# Designing a minibinder against a Dokdonia DUF4377 protein

A phenylalanine on a loop is the most distinctive residue of this site on the DUF4377 domain-containing protein from Dokdonia, offering an aromatic ring beside a strand surface of mixed polar and hydrophobic character. All structures and binding outcomes described here come from computation, not measurement.

Target sequence: MKYKLFFFLISILAISCTADDDTEVQIRLANISEFDYTNITIRNGISYEDLEAGEVSEYQTFESSYSYMFVQLVANQDTLFIQPIDFVGESLIRGGNYTYEIEANFENNDLGSLRAILVRD

Starting design, a 63-residue minibinder: SAHRHRRYPEQDVRAMARIIADMRYLTGRLDDPDADLDHVLEQLSNYEMMYAVVAERMRRRAA

A model of the two together, with the target as the first chain:
């Protein structure tokens, strides 16, 4: 049983990534707070790199998005999150580049909180 | 008062109750033929992560 033929074939990497869908978005995160963010996770467990106070991340590409997304992160030693609850009846946003501005706030006694707003670039 | 002292902070108990109520609502959407199934499952996954955060916080804060 002697096969010297390598079937390590042609990995076709030439993927013509055409944006055939007007809902494809590029989303970056902006830390608009005075706190450093670590362990940043958004929808479906997708991670972003840590963001120092005032820092903006690189873009990531998504097939589609709504205006608000789940976020979980650590700021000031607390794990904070936002989960949108009004996704019923919303439409997908149009394709393009967006910045998700995220503010951690610790001014009240109920632990820290997050606010977020999606801004079209 | 009929209430006994509590081992967990009241705000954590309320947060957990809300997580469970929202997850129950979302599971009802799984039978809806018009629902975006992938989106409903994504939302449920988010609540699973929130549950883990609240549960860990409750364990640390219990007397």
């Amino acid at each position: 049983m002697k096969y010297k033929l390598f079937f390590f074939l042609i990995s076709i990497l030439a993927i013509s990534c055409t944006a055939d869908d007007d809902t494809e978005v590029q989303i970056r995160l902006a830390n608009i707070s005075e706190f450093d963010y670590t362990n940043i996770t958004i929808r479906n467990g997708i991670s972003y790199e840590d963001l120092e106070a005032g820092e903006v991340s690189e873009y990531q590409t998504f097939e589609s998005s709504y205006s608000y997304m789940f976020v979980q992160l650590v700021a000031n030693q607390d794990t904070l999150f936002i989960q949108p609850i009004d996704f019923v009846g919303e439409s997908l946003i149009r394709g393009g580049n967006y910045t998700y501005e995220i503010e951690a706030n610790f001014e009240n006694n109920d632990l820290g909180s997050l606010r977020a707003i999606l801004v079209r670039d | 008062s009929a209430h006994r002292h509590r081992r967990y902070p009241e705000q954590d108990v309320r947060a957990m109750a809300r997580i469970i109520a929202d997850m129950r609502y979302l599971t009802g959407r799984l039978d809806d033929p018009d629902a975006d199934l992938d989106h409903v499952l994504e939302q449920l996954s988010n609540y699973e992560m929130m549950y883990a955060v609240v549960a860990e916080r409750m364990r640390r804060r219990a007397a």

At the start, the binder's Leu26 (helix 1) and His39 (helix 2) rest on that ring, target Phe87. Further along helix 2, Gln43 and Asn46 hydrogen-bond to target Gln83, while Met50, Val53 and Val54 cover target Phe81. Each variant is made from, and compared with, the current lead, initially this starting design.

## The strands around Phe81 and Gln83

Arginine in place of Val53, on helix 2, is predicted to impair binding severely. The valine lies against target Thr79 and Phe81, whereas the variant cannot be placed on the target with confidence. A long, charged side chain probably suits this compact, largely nonpolar contact poorly. The starting design stays.

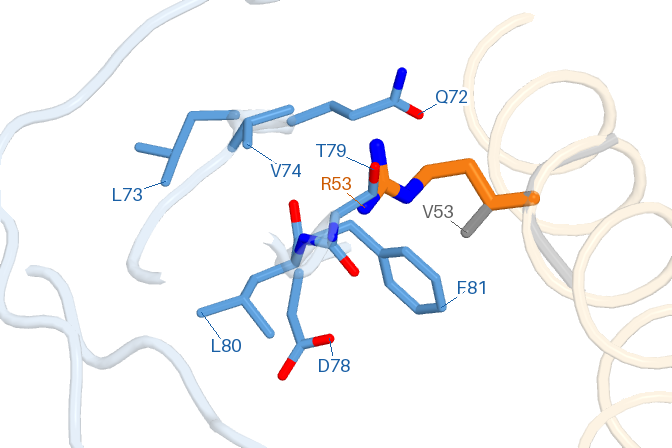
Arginine in place of Val53, laid onto the earlier pose near target Thr79 and Phe81, with the old side chain gray, the new one orange and target residues blue. Each close-up shows one of several predicted models, with close polar atoms joined by dashes; the text follows the consensus of the predictions, so the two can differ.

With asparagine in place of Tyr47, also on helix 2, predicted binding is stronger. The tyrosine leans on target Gln83, which the asparagine only grazes. Binder Gln43 and Asn46 lose their hydrogen bonds to Gln83, but helix 1 gains ground: Arg18 meets target Leu111, and Asp22 and Leu26 meet target Ile85. Removing the bulky ring may let that helix settle closer. This variant becomes the current lead.

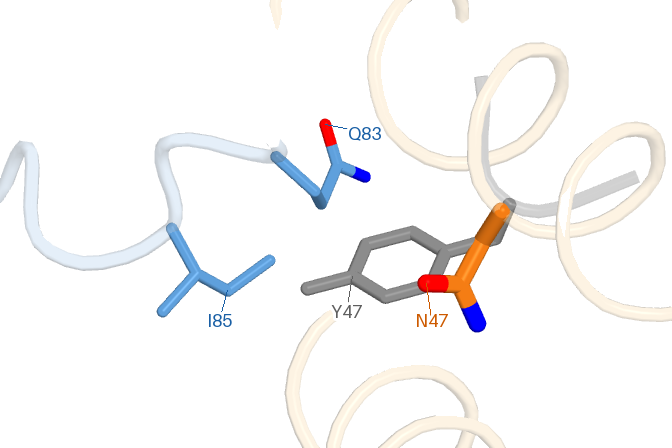
Asparagine in place of Tyr47, with target Gln83 and Ile85.

Three helix 2 swaps, aspartate in place of Asn46, arginine in place of Met49 and serine in place of Arg57, are together computed to be favorable. Position 46 stays on target Phe70, now packs against target Arg43, and moves its hydrogen bond from the backbone of Arg43 to that of Asn44. Position 49 leaves target Phe70 for Asn44, and position 57 gives up a salt bridge with target Asp110. The binder shifts, bringing its Glu10 and Arg14 onto target Leu111 and its Gln11 to the backbone of Gly112. This variant alone cannot divide the credit, and all three swaps carry forward.

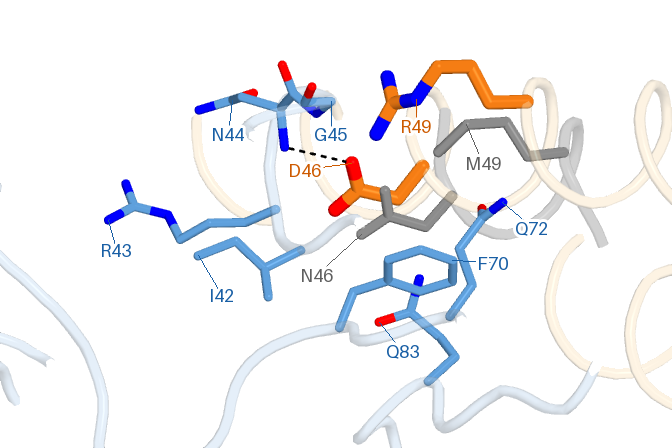
Aspartate in place of Asn46 and arginine in place of Met49, near target Arg43, Asn44 and Phe70.

Arginine in place of the binder's Gln43, on helix 2, is predicted to impair binding. The glutamine hydrogen-bonds to target Gln83 through both backbone and side chain, and also to the backbone of Pro84. Arginine adds a bond to the backbone of target Tyr68 but loses the side-chain bond to Gln83, suggesting that the shorter amide fits better. The current lead keeps glutamine.

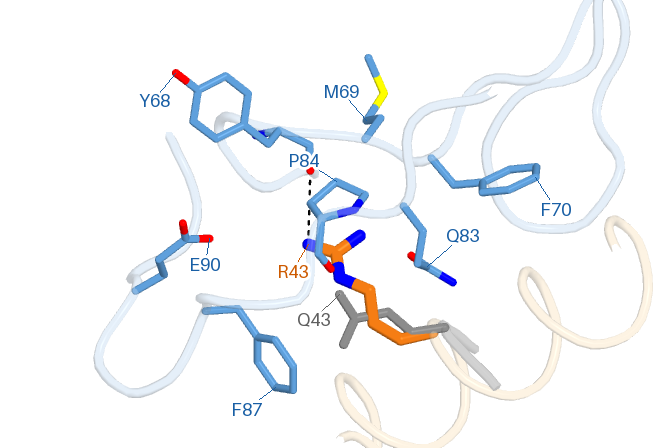
Arginine in place of Gln43, with target Tyr68, Gln83 and Pro84.

Predicted binding is far weaker with glutamate in place of Ile19, phenylalanine in place of Tyr25 and glutamate in place of Asn47. In the current lead, Ile19 and Tyr25 of helix 1 touch target Phe81 and Ile85 respectively, and Asn47 now hydrogen-bonds to target Gln83. No reliable pose emerges. Putting a charge against Phe81 is one plausible cause, though the swaps cannot be separated, and none is kept.

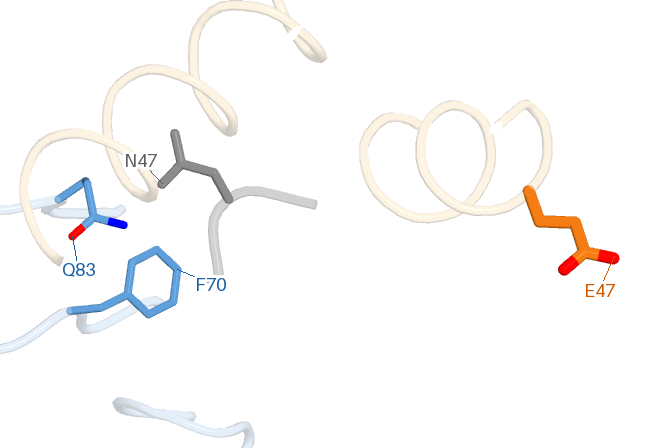
Glutamate in place of Asn47, laid onto the earlier pose beside target Phe70 and Gln83.

Glutamate in place of Asp46, serine in place of Arg49 and isoleucine in place of Val53 are jointly computed to be highly unfavorable. The model finds no dependable placement, leaving the original contacts as the only clue: Asp46 and Arg49 both engage target Asn44, while Val53 by now only brushes Gln72 and Thr79. The longer acid may overreach its backbone partner, but any of the swaps could be responsible. The current lead stands.

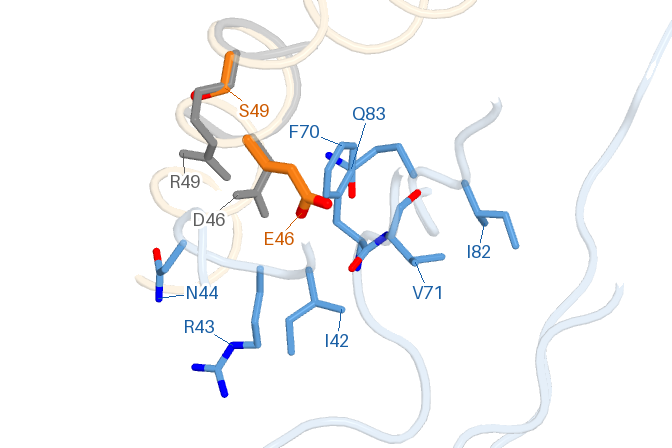
Glutamate in place of Asp46 and serine in place of Arg49, laid onto the earlier pose near target Arg43, Asn44 and Phe70.

Arginine in place of Tyr51, on helix 2, is predicted to impair binding greatly. The tyrosine has no lasting contact with the target, so contacts do not explain why the variant's pose becomes uncertain. The ring may support the binder's own fold, and it is retained.

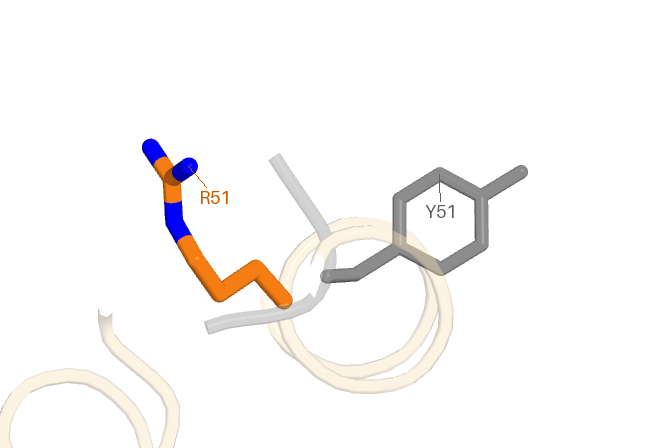
Arginine in place of Tyr51, laid onto the earlier pose, with no target residue close enough to draw.

## From the target's Arg43 to Leu111

With asparagine in place of Asp46, the starting residue there, predicted binding is weaker. The hydrogen bond returns from the backbone of target Asn44 to that of Arg43, the pose shifts, and binder Glu10, Gln11 and Arg14 lose their contacts with target Leu111 and Gly112. This isolates a contribution from the aspartate, which seems to set the binder's alignment, perhaps helped by the positive charge of target Arg43. Aspartate stays.

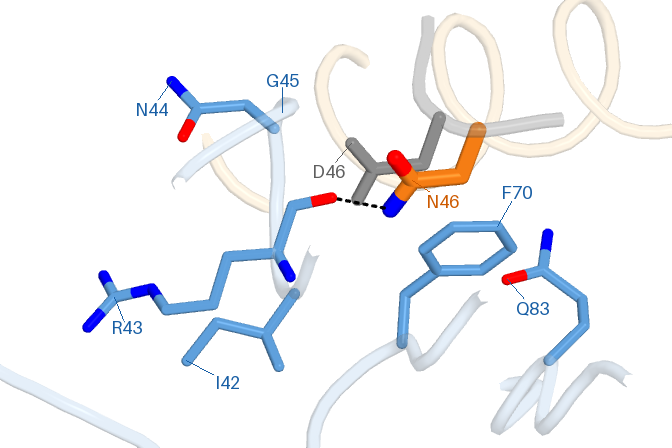
Asparagine in place of Asp46, with target Arg43, Asn44 and Phe70.

Leucine in place of Glu10, on helix 1, is predicted to improve binding. Both side chains rest on target Leu111, but leucine offers a hydrocarbon surface where glutamate brings a charge, probably a better match for a nonpolar partner. Binder Gln11 also picks up target Leu80. The variant takes over as the current lead.

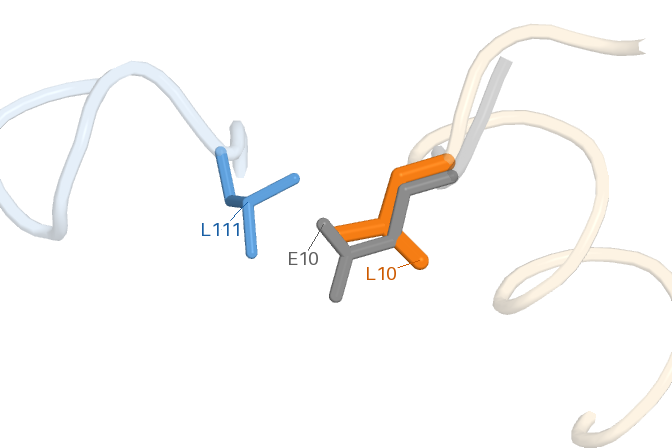
Leucine in place of Glu10, beside target Leu111.

Combining glutamine in place of His39, asparagine in place of Asp46 and tyrosine in place of Arg49 is computed to be very unfavorable. Beforehand, these helix 2 residues touch target Tyr66, the Arg43 and Phe70 patch, and Gly45 respectively; afterward, the pose is uncertain. Losing Asp46 is already predicted to be costly, and the other swaps may add to that. All are discarded.

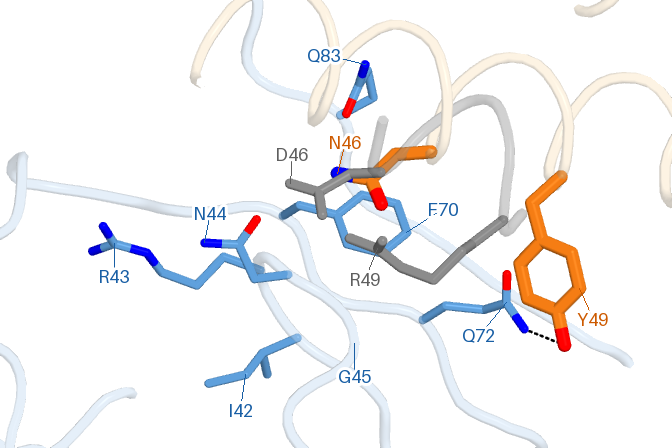
Asparagine in place of Asp46 and tyrosine in place of Arg49, near target Arg43, Gly45 and Phe70.

## The loops around Phe87, Tyr66 and Gly45

Predicted binding is stronger with valine in place of Arg29, proline in place of Leu37 and arginine in place of His39. Where the histidine touches only target Tyr66, Arg39 also reaches Phe87, hydrogen-bonds to the backbone of Tyr68 and forms a salt bridge with Glu90. Position 29, on helix 1, moves from target Phe87 to Val88, while position 37, early in helix 2, has no steady target contact either way. Binder Leu26 and Val40 gather on Phe87, and Tyr25 bonds to the backbone of target Asp86. Arg39 offers the most visible explanation, but its share is not isolated. All three swaps enter the current lead.

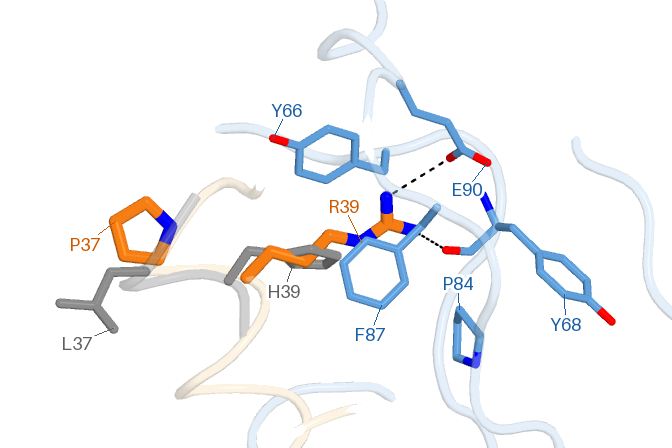
Arginine in place of His39 and proline in place of Leu37, with target Tyr66, Tyr68, Phe87 and Glu90.

Lysine in place of Arg14, glutamine in place of Glu42 and isoleucine in place of Gln43 are together predicted to impair binding sharply. Position 14 trades packing on target Leu111 for a bond to the backbone of Gly112. Gln42 cannot keep the salt bridge with target Arg43, and Ile43, having no polar side chain, retains only its backbone hydrogen bond to target Gln83. These polar losses probably outweigh the packing gained elsewhere. The current lead is unchanged.

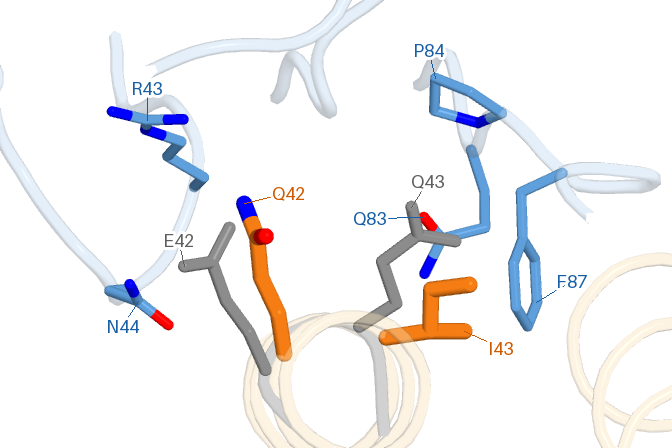
Isoleucine in place of Gln43 and glutamine in place of Glu42, near target Arg43, Gln83 and Pro84.

With tryptophan in place of Asp32, tryptophan in place of Val40 and methionine in place of Asp46, predicted binding is much weaker. Asp32, in the loop between the helices, only skims target Val88, and Val40 sits on Phe87. The variant has no trustworthy pose. Crowding at Phe87 and loss of the aspartate's bond to target Asn44 are both possible causes, and the set is dropped.

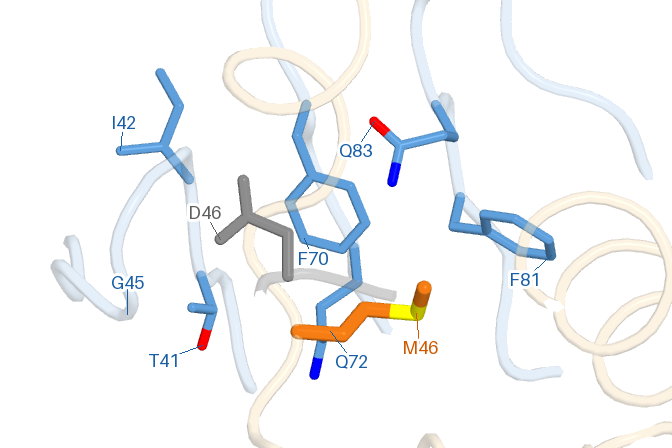
Methionine in place of Asp46, laid onto the earlier pose near target Gly45, Phe70 and Gln83.

Leucine in place of Arg49 is computed to be strongly unfavorable. The arginine merely lies against target Gly45, yet the variant cannot be positioned with confidence. That modest contact does not account for so large an effect, especially as earlier designs bind in the models with methionine here. Arginine remains.

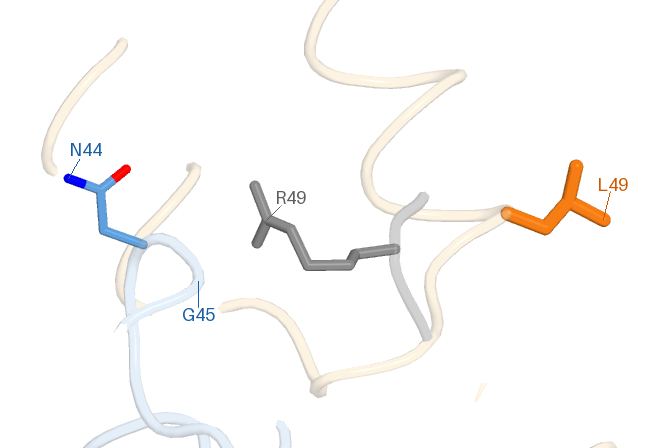
Leucine in place of Arg49, laid onto the earlier pose beside target Asn44 and Gly45.

Phenylalanine in place of Asp36, in the binder's loop, is predicted to impair binding heavily. The aspartate touches and hydrogen-bonds to target Tyr66, and no convincing pose appears without it. A phenyl ring cannot make that bond, and it may also disturb the turn into helix 2. The swap is not kept.

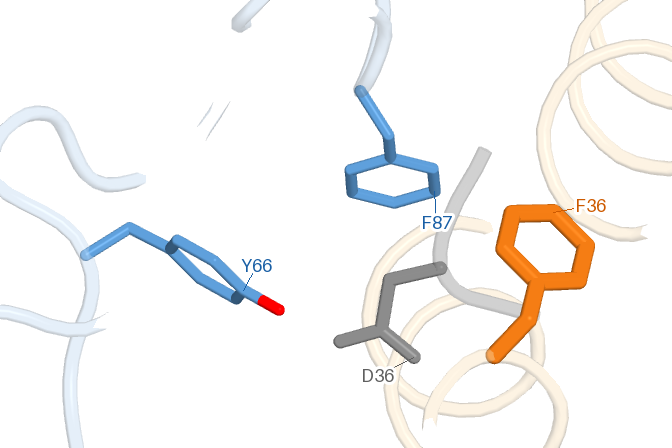
Phenylalanine in place of Asp36, with target Tyr66 and Phe87.

Predicted binding is far weaker with alanine in place of Arg14, phenylalanine in place of Tyr25 and threonine in place of Arg39. Ala14 still touches target Leu111. Phe25, lacking the hydroxyl, keeps target Ile85 but loses the bonds to the backbone of Asp86 and Phe87. Thr39 stays on target Tyr66 and Phe87 but no longer reaches Tyr68 or Glu90, and binder Asp36 loses its bond to Tyr66. Packing alone appears insufficient on these loops, so the current lead holds.

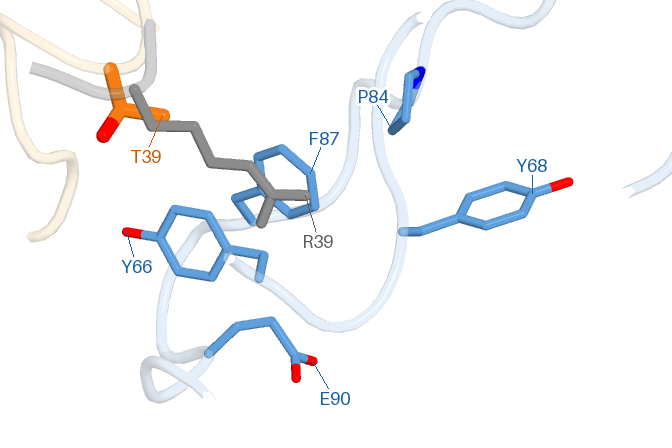
Threonine in place of Arg39, with target Tyr66, Tyr68, Phe87 and Glu90.

Arginine in place of Leu10, phenylalanine in place of Ile19 and arginine in place of Gln43 are collectively computed to be very unfavorable. The original residues meet target Leu111, Phe81 and Gln83 respectively, and the variant's placement is unresolved. Arg43 in the binder is unfavorable on its own, and a charge beside Leu111 or extra bulk at Phe81 may compound it. None is adopted.

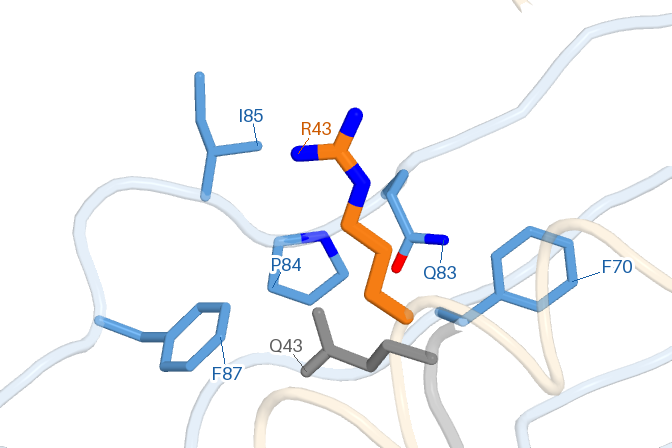
Arginine in place of Gln43, laid onto the earlier pose near target Gln83, Pro84 and Phe87.

## What this target wants from a binder

The best design overall is the lead that introduces Val29, Pro37 and Arg39, and it also carries Leu10, Asp46, Asn47, Arg49 and Ser57. Its predicted binding is far stronger than the starting design's, and its interface is modelled with confidence.

Final design: SAHRHRRYPLQDVRAMARIIADMRYLTGVLDDPDADPDRVLEQLSDNERMYAVVAESMRRRAA

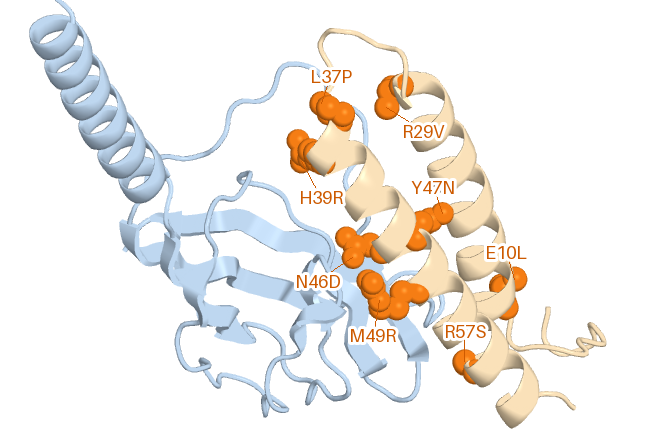
The whole final complex, with the target pale blue, the binder pale orange and side chains that differ from the start as orange spheres.

The predictions favor nonpolar side chains on the target's hydrophobic landmarks: binder Leu10 on Leu111, Ile19 and Met50 on Phe81, and Leu26 and Val40 on Phe87. Around these, they favor polar groups of the right reach. Single swaps support Asp46 at the backbone of target Asn44, Gln43 at target Gln83, and Asp36 at target Tyr66. Combined swaps suggest value in Tyr25 at the backbone of target Asp86 and Phe87, Arg39 at Tyr68 and Glu90, and Glu42 at the target's Arg43.

The predictions also prefer asparagine to tyrosine at binder position 47, and favor keeping Arg49 and Tyr51 for reasons the contacts leave unclear. They argue against arginine at binder positions 43 and 53, and against trading the hydrogen-bonding side chains along the target's loops for nonpolar ones.